The target was a DNA-3-methyladenine glycosylase family protein from Pseudomonadota: MPAACTPWEALSWAVTGQQISVAAAVSLRRRLIAAAGQPVALHDGHADAPQQLWCMPEAAQVAQLSEDDLRAAGFSRGKTHTLRLLAQAVQSGELPLDDWAALPELPVAEIRERLLALKGIGPWTVNYMLLRGYGHLDGPLHGDVAVRRALARLLETESVDAAQTELWLRDFAPWRALVAAHLWASLSSTAF

The starting design was a 94-residue minibinder: SEKERIENAASELVFLHRQGASQEELNEVLGEVFGDISDPYFNLKILIKKAKEEFKSLGEPKSVRISFLKKIFRFFAEVSAENPPIFLTTWFSQ

Predicted structure:
């Protein structure tokens, strides 16, 4: 099992998971791995070690896939465009994800600016990637459905929208992502 | 038991908060209770549930309950910032 999520794995997984269930995102990842020429792990539904669920194909492998390949795997047209754009930018060095991780101080503002400029990348995707790919604790995850659900349960309301969640998390700087993770862990239906 | 310890702590924390206790005053109680608990995230769930029951039985306004819960989550964020909890590493490893 991989010991840690790389910046590319975190970013590509976040795009894959936009607006769909975790189960649907896992299925998309499996088909993407198959399209990239990596073997599909037969035991992820039958085995005790489903660690390949977080192993996105490398950016170079994804950059070689056509739009038709990604569409056939089940990616939406928008996700297909975004994923290919990201993979090509990483491969060319235009999007230097690993170089940012190697810096003595993570350049959060630059990462956010560069990623938000890309089509199909919103604040949720950037903050998720900052948390999972770089361990950045202060990118609020107010658009995350599971975080919003956990907050609704905490506040005993039927629902909470992204704006209400952002406002609630605002007071927790510099730990807004960490608080979102605590909400998820303490109040998610699967963990609770 | 740990559950009883946490439920008693929840009642104490609710009382202190209603009396105007600061974040630091609540942190002292929280630190004593959660400093040696084996599963802090399961136990946070117990704390939240008991505290909510206490605020409702006392008829306190929702705003008082919300400010209390913010202080609880701030404590856990501060404690875990340098030593991330197990569920956060599991979340990262998937």

The site was largely helical. The binder's fourth helix lay against target residues Leu154, Trp168, Phe172, Trp175 and His182, with salt bridges to the target's Glu156 and Asp171. Its third and fifth helices supplied further contacts.

All structures and binding effects here were predicted by computer, and none was measured in a lab. Each design was made from the best one so far, called the parent sequence.

## Design 1: F73M/A77Y

I'd call F73M/A77Y a predicted loser for binding. The binder's Phe73 had touched target residues Leu154, Trp168, Phe172, Val179, His182 and Leu183, and methionine lost Val179, His182 and Leu183. The binder's new Tyr77 reached the target's Leu178, Val179 and His182 but left Trp175. Either edit could have been responsible.

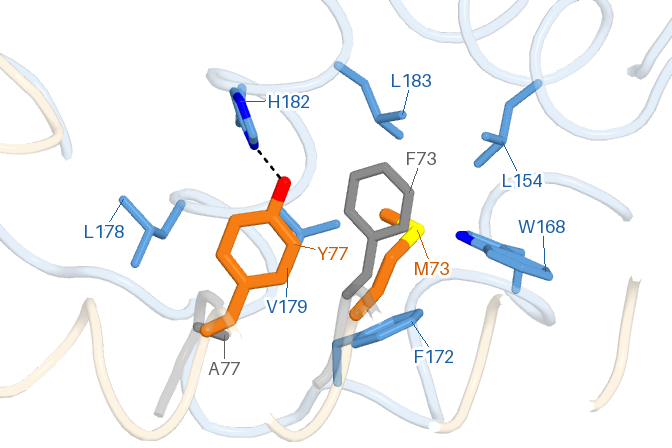
F73M/A77Y near target Trp168, Phe172 and His182, with old side chains gray, new ones orange and target residues blue. Throughout, dashed lines are the polar contacts of just the one model drawn; the text counts only contacts that most of the models share.

## Design 2: F73L/E78M

F73L/E78M was a probable impairment in the model. The binder's Leu73 reached only target Trp168 and Phe172, while Met78 rested on target Trp175 as glutamate had. Leucine may have been too small to replace the ring, though it wasn't tested alone.

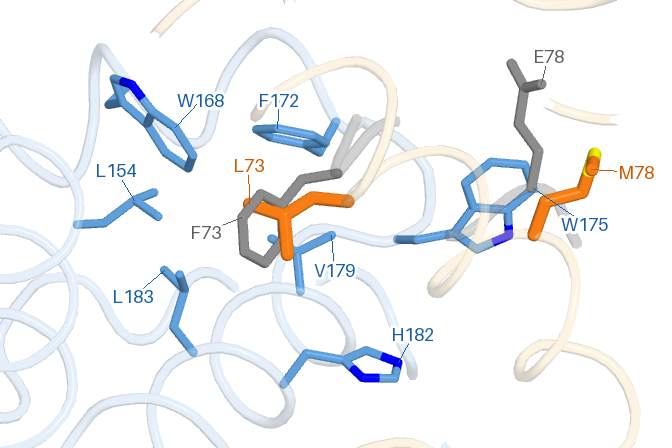
F73L/E78M beside target Trp168, Phe172 and Trp175.

## Design 3: A77W

With A77W, binding was predicted to be far poorer. The binder's Ala77 had sat against target Trp175, and the variant could not be placed reliably. There was probably too little room for such a large, rigid ring.

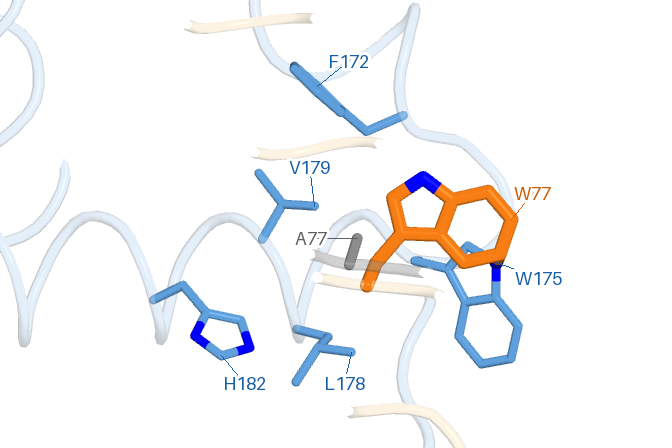
A77W among target Trp175, Leu178 and Val179.

## Design 4: Y41M/A77F

Y41M/A77F gave a much poorer predicted binder than the parent sequence. The binder's Tyr41 had touched target His182, and its Ala77 target Trp175, but now no trustworthy complex emerged. Crowding at position 77 was again plausible, though losing the tyrosine may have contributed.

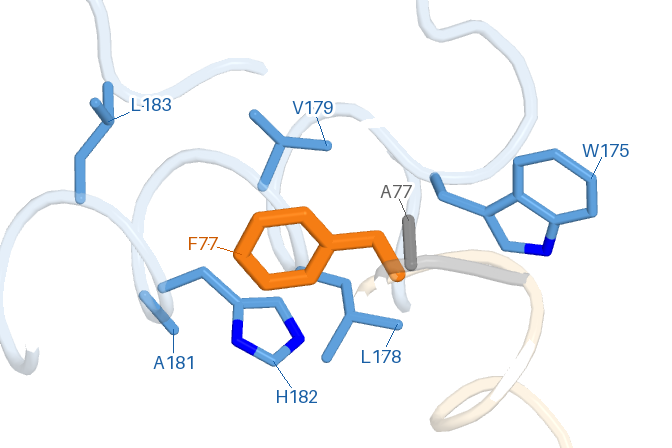
A77F laid onto the earlier design's pose, near target Trp175, Val179 and His182.

## Design 5: A81L

Predicted affinity came back flat for A81L. The leucine kept alanine's contact with target Trp175 and added Leu178. However, the binder shifted and its Phe73 lost target Phe172 and Val179, so gains and losses may have cancelled.

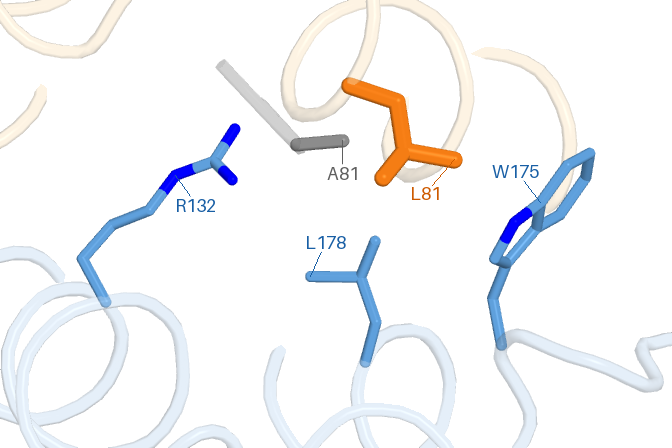
A81L near target Trp175 and Leu178, with the old binder laid onto the new pose.

## Design 6: K52Q/K70N/P85K

The computed effect of K52Q/K70N/P85K on binding was detrimental. The binder's Gln52 kept a hydrogen bond to the target's Leu154 backbone but lost Arg153 and Glu156. Its Asn70 hydrogen-bonded to target Trp168 but gave up the salt bridge to Asp171, and its Lys85 found no lasting partner. Removing positive charges beside target acids may have hurt.

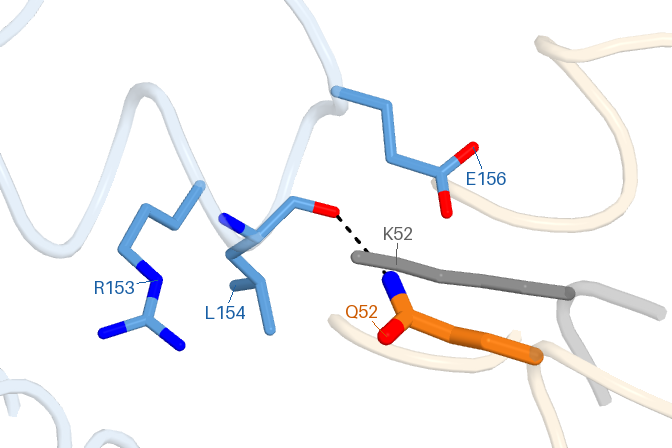
K52Q beside target Arg153, Leu154 and Glu156.

## Design 7: F73G

I'd call F73G a heavy loser for predicted binding. Glycine removed the ring that had nestled among target Leu154, Trp168, Phe172 and their neighbors, leaving no dependable binding mode. It probably emptied a hydrophobic pocket and may also have loosened the binder's helix.

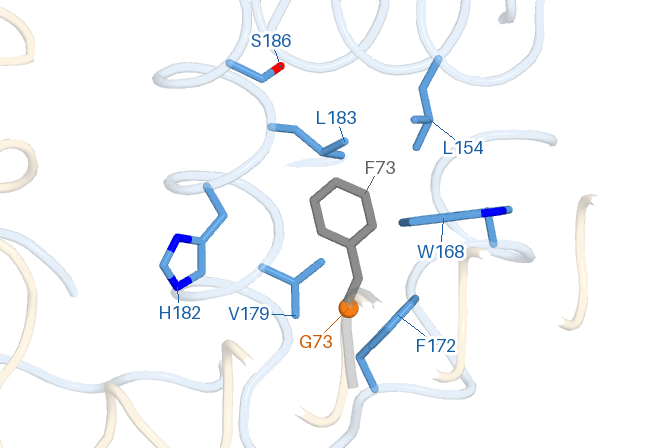
F73G among target Leu154, Trp168, Phe172 and Leu183.

## Design 8: I66K/F73K/R74K

I66K/F73K/R74K was a severe predicted impairment. In the parent sequence, Ile66 touched target Leu155, Phe73 filled the pocket, and Arg74 bonded to the target's Asp171 backbone. The variant's placement was too uncertain to read contacts from. Burying a charge at position 73 was a likely culprit, but wasn't isolated.

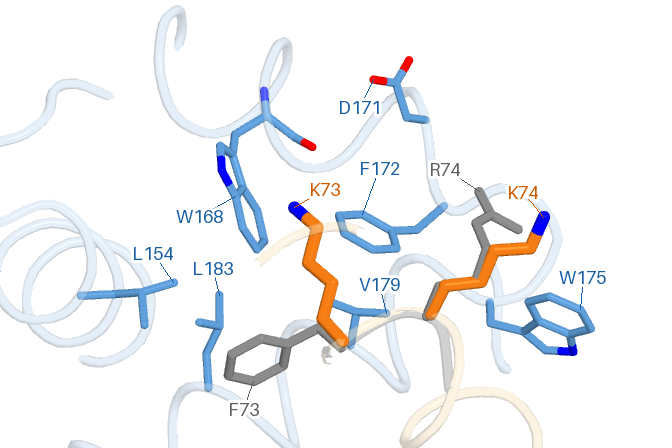
F73K/R74K laid onto the earlier design's pose, near target Trp168, Asp171 and Phe172.

## Design 9: R74D

With R74D, binding was expected to be far poorer. Arginine had hydrogen-bonded to the target's Asp171 backbone and lain against Phe172, and no convincing complex formed without it. Aspartate is short, cannot donate that bond, and may have been repelled by Asp171.

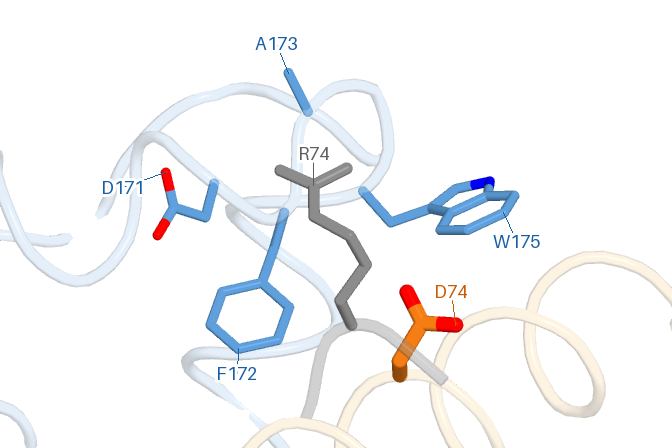
R74D beside target Asp171 and Phe172.

## Design 10: P85E

P85E gave a better predicted binder than the parent sequence and was carried forward. Proline had only grazed target His182, and glutamate made no persistent contact. The binder shifted, bringing its Tyr41 onto target Ser186 and its Ile48 onto target Phe192 while losing other packing. The contacts didn't clearly explain the gain.

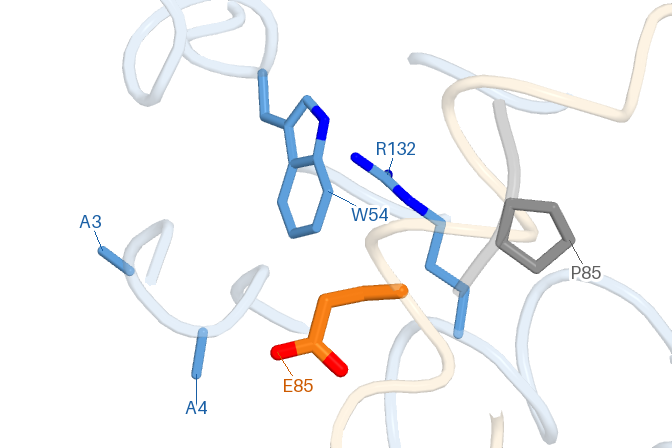
P85E with target Ala3, Ala4, Trp54 and Arg132, the old binder laid onto the new pose.

## Design 11: S80T

Computed affinity stayed about level with S80T, so it wasn't kept. Threonine preserved serine's hydrogen bond to target His182 and added packing there. The binder also moved, and its Ile48 lost target Phe192, perhaps offsetting the new contacts.

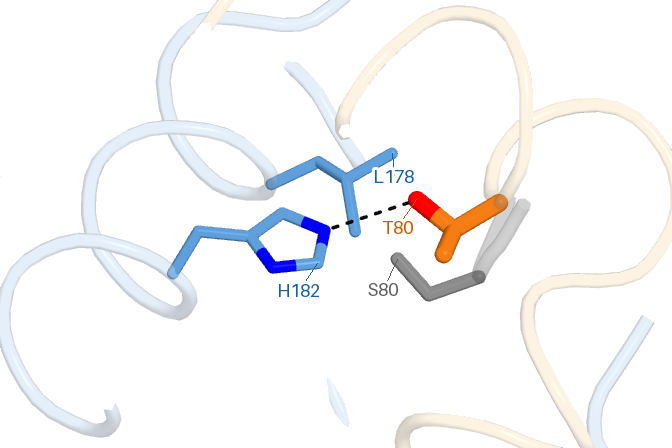
S80T beside target Leu178 and His182.

## Design 12: I66V/W91I

The predicted effect of I66V/W91I on binding was favorable, and both edits joined the parent sequence. The binder's Val66 still touched target Leu155. Its Trp91 had by now only brushed target His182, whereas Ile91 settled against target Ala181 and Ala185 in a shifted pose. A compact hydrophobic side chain may have suited those alanines better, though neither edit was tested alone.

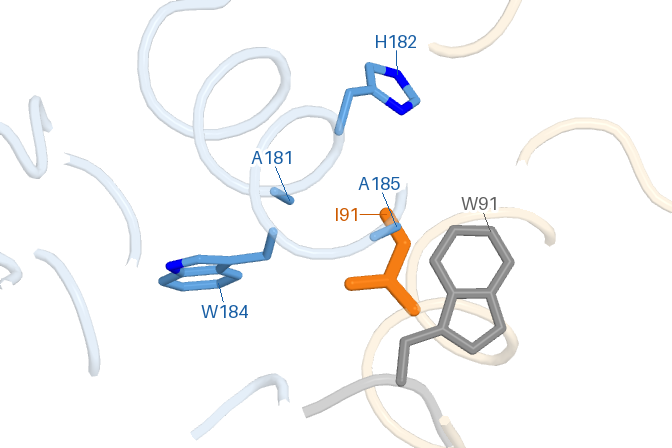
W91I near target Ala181, His182 and Ala185.

## Design 13: K45H/T89I

I'd call K45H/T89I neutral for predicted binding, and the parent sequence stood. The binder's Lys45 had leaned on target Ser186 and its Thr89 on target Ala3. The replacements only skimmed those residues, suggesting that these contacts mattered little.

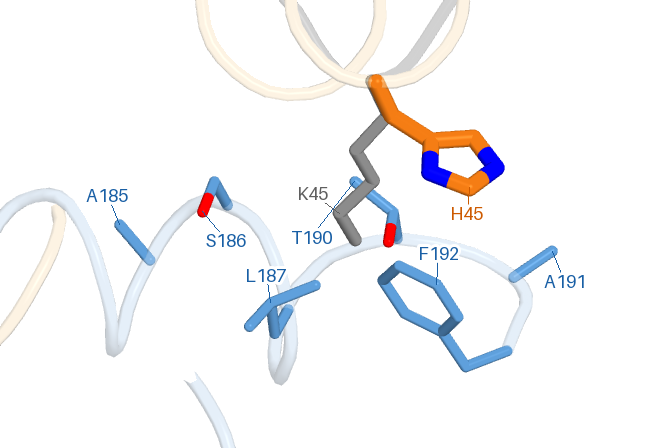
K45H near target Ser186 and Ala191.

## Design 14: L69W/A77Q/F87Y

L69W/A77Q/F87Y was a probable wash in the model and was dropped. The binder's Trp69 and Tyr87 kept their predecessors' target partners, Leu154 and His182. Its Gln77 retained target Trp175 and added Val179, while hydrogen bonds to the target's Leu154 and Leu155 backbones disappeared elsewhere. Flexible glutamine apparently fit where rings had struggled.

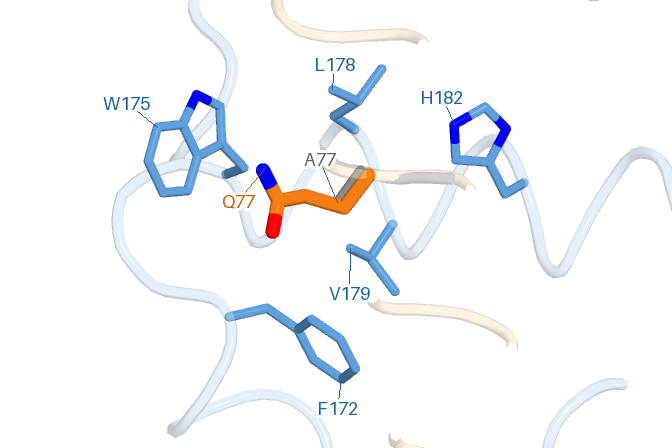
A77Q beside target Trp175 and Val179.

## Design 15: Y41D/F76M/S80T

With Y41D/F76M/S80T, binding was predicted to be better, and all three edits were carried forward. The binder's Asp41 kept tyrosine's hydrogen bond to target His182 with less bulk, while its Met76 and Thr80 both rested on that histidine. Its Phe87 gained target Leu178, Ala181 and Ala185. Removing rings around His182 may have let the binder settle more snugly. S80T alone had been neutral, pointing toward the other edits or the combination.

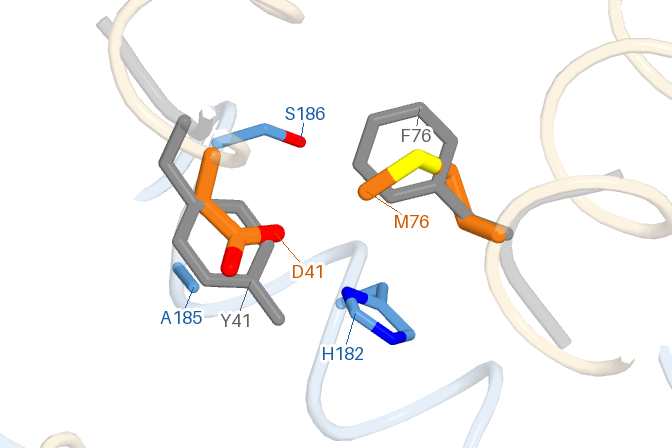
Y41D/F76M near target His182, Ala185 and Ser186.

## Design 16: R74K/M76F

Predicted affinity barely moved with R74K/M76F, leaving the parent sequence in place. The binder's Lys74 kept target Phe172 but lost the hydrogen bond to Asp171, while its restored Phe76 added a backbone hydrogen bond to target His182. Either both edits were mild or their effects cancelled.

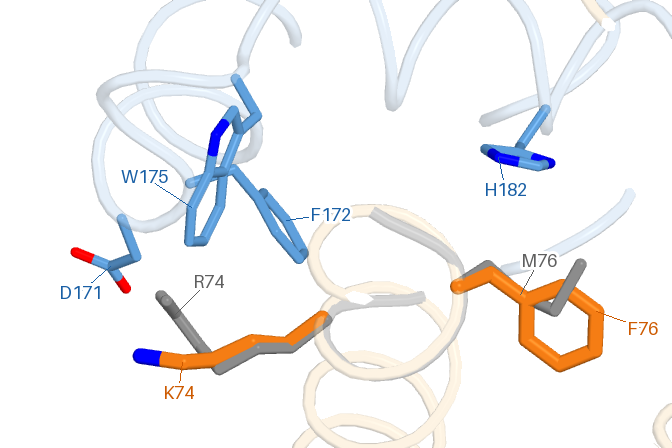
R74K/M76F beside target Asp171, Phe172 and His182.

## Design 17: K45E/M76F/I91M

The modelled effect of K45E/M76F/I91M on binding was detrimental. The binder's Glu45 traded target Ser186 for a salt bridge to Arg153 and a hydrogen bond to Ser188. Its Phe76 again bonded through the backbone to target His182, and its Met91 lay on target Trp184 and Ala185, where isoleucine's contact had become faint. These apparent gains didn't explain the result.

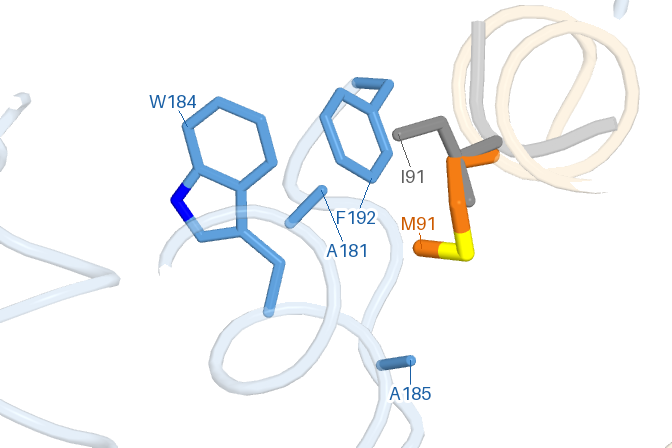
I91M near target Ala181, Trp184 and Ala185.

## What the predictions favored

Design 15 was the best overall: SEKERIENAASELVFLHRQGASQEELNEVLGEVFGDISDPDFNLKILIKKAKEEFKSLGEPKSVRVSFLKKIFRFMAEVTAENPEIFLTTIFSQ

It carried Y41D/I66V/F76M/S80T/P85E/W91I, had a confidently modelled interface, and was predicted to bind far better than the start.

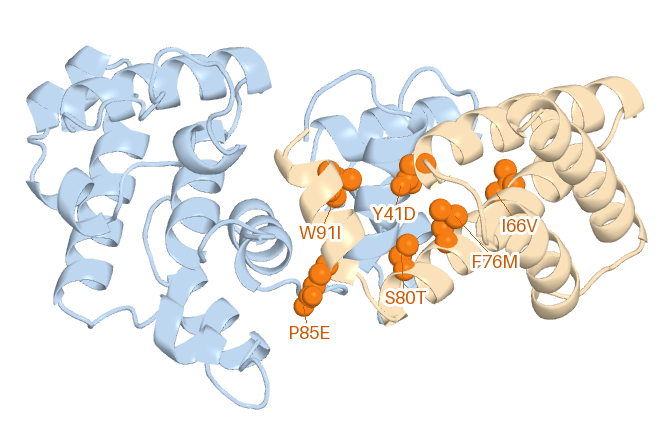
The final complex, with the target pale blue, the binder pale orange and side chains that differ from the start as orange spheres.

The predictions favored a binder anchored by its fourth helix, with Phe73 in the pocket lined by target Leu154, Trp168, Phe172 and Leu183. Every design that replaced it did worse. Binder position 74 suited a long, positive side chain near target Asp171 and Phe172. Keeping the binder's Lys52 and Lys70 beside target acids also looked useful, though they were only changed together.

Around target His182, the preferred binder combination was aspartate at 41 and threonine at 80 as hydrogen-bond partners, with methionine at 76 and phenylalanine at 87 for packing. Glutamate at 85 helped without a steady contact, and smaller hydrophobic residues at 66 and 91 helped as a pair.

The clearest things to avoid in the binder were glycine at 73, aspartate at 74 and tryptophan at 77. Alanine suited that last position and glutamine appeared tolerable, but every design with an aromatic ring there was predicted to bind worse.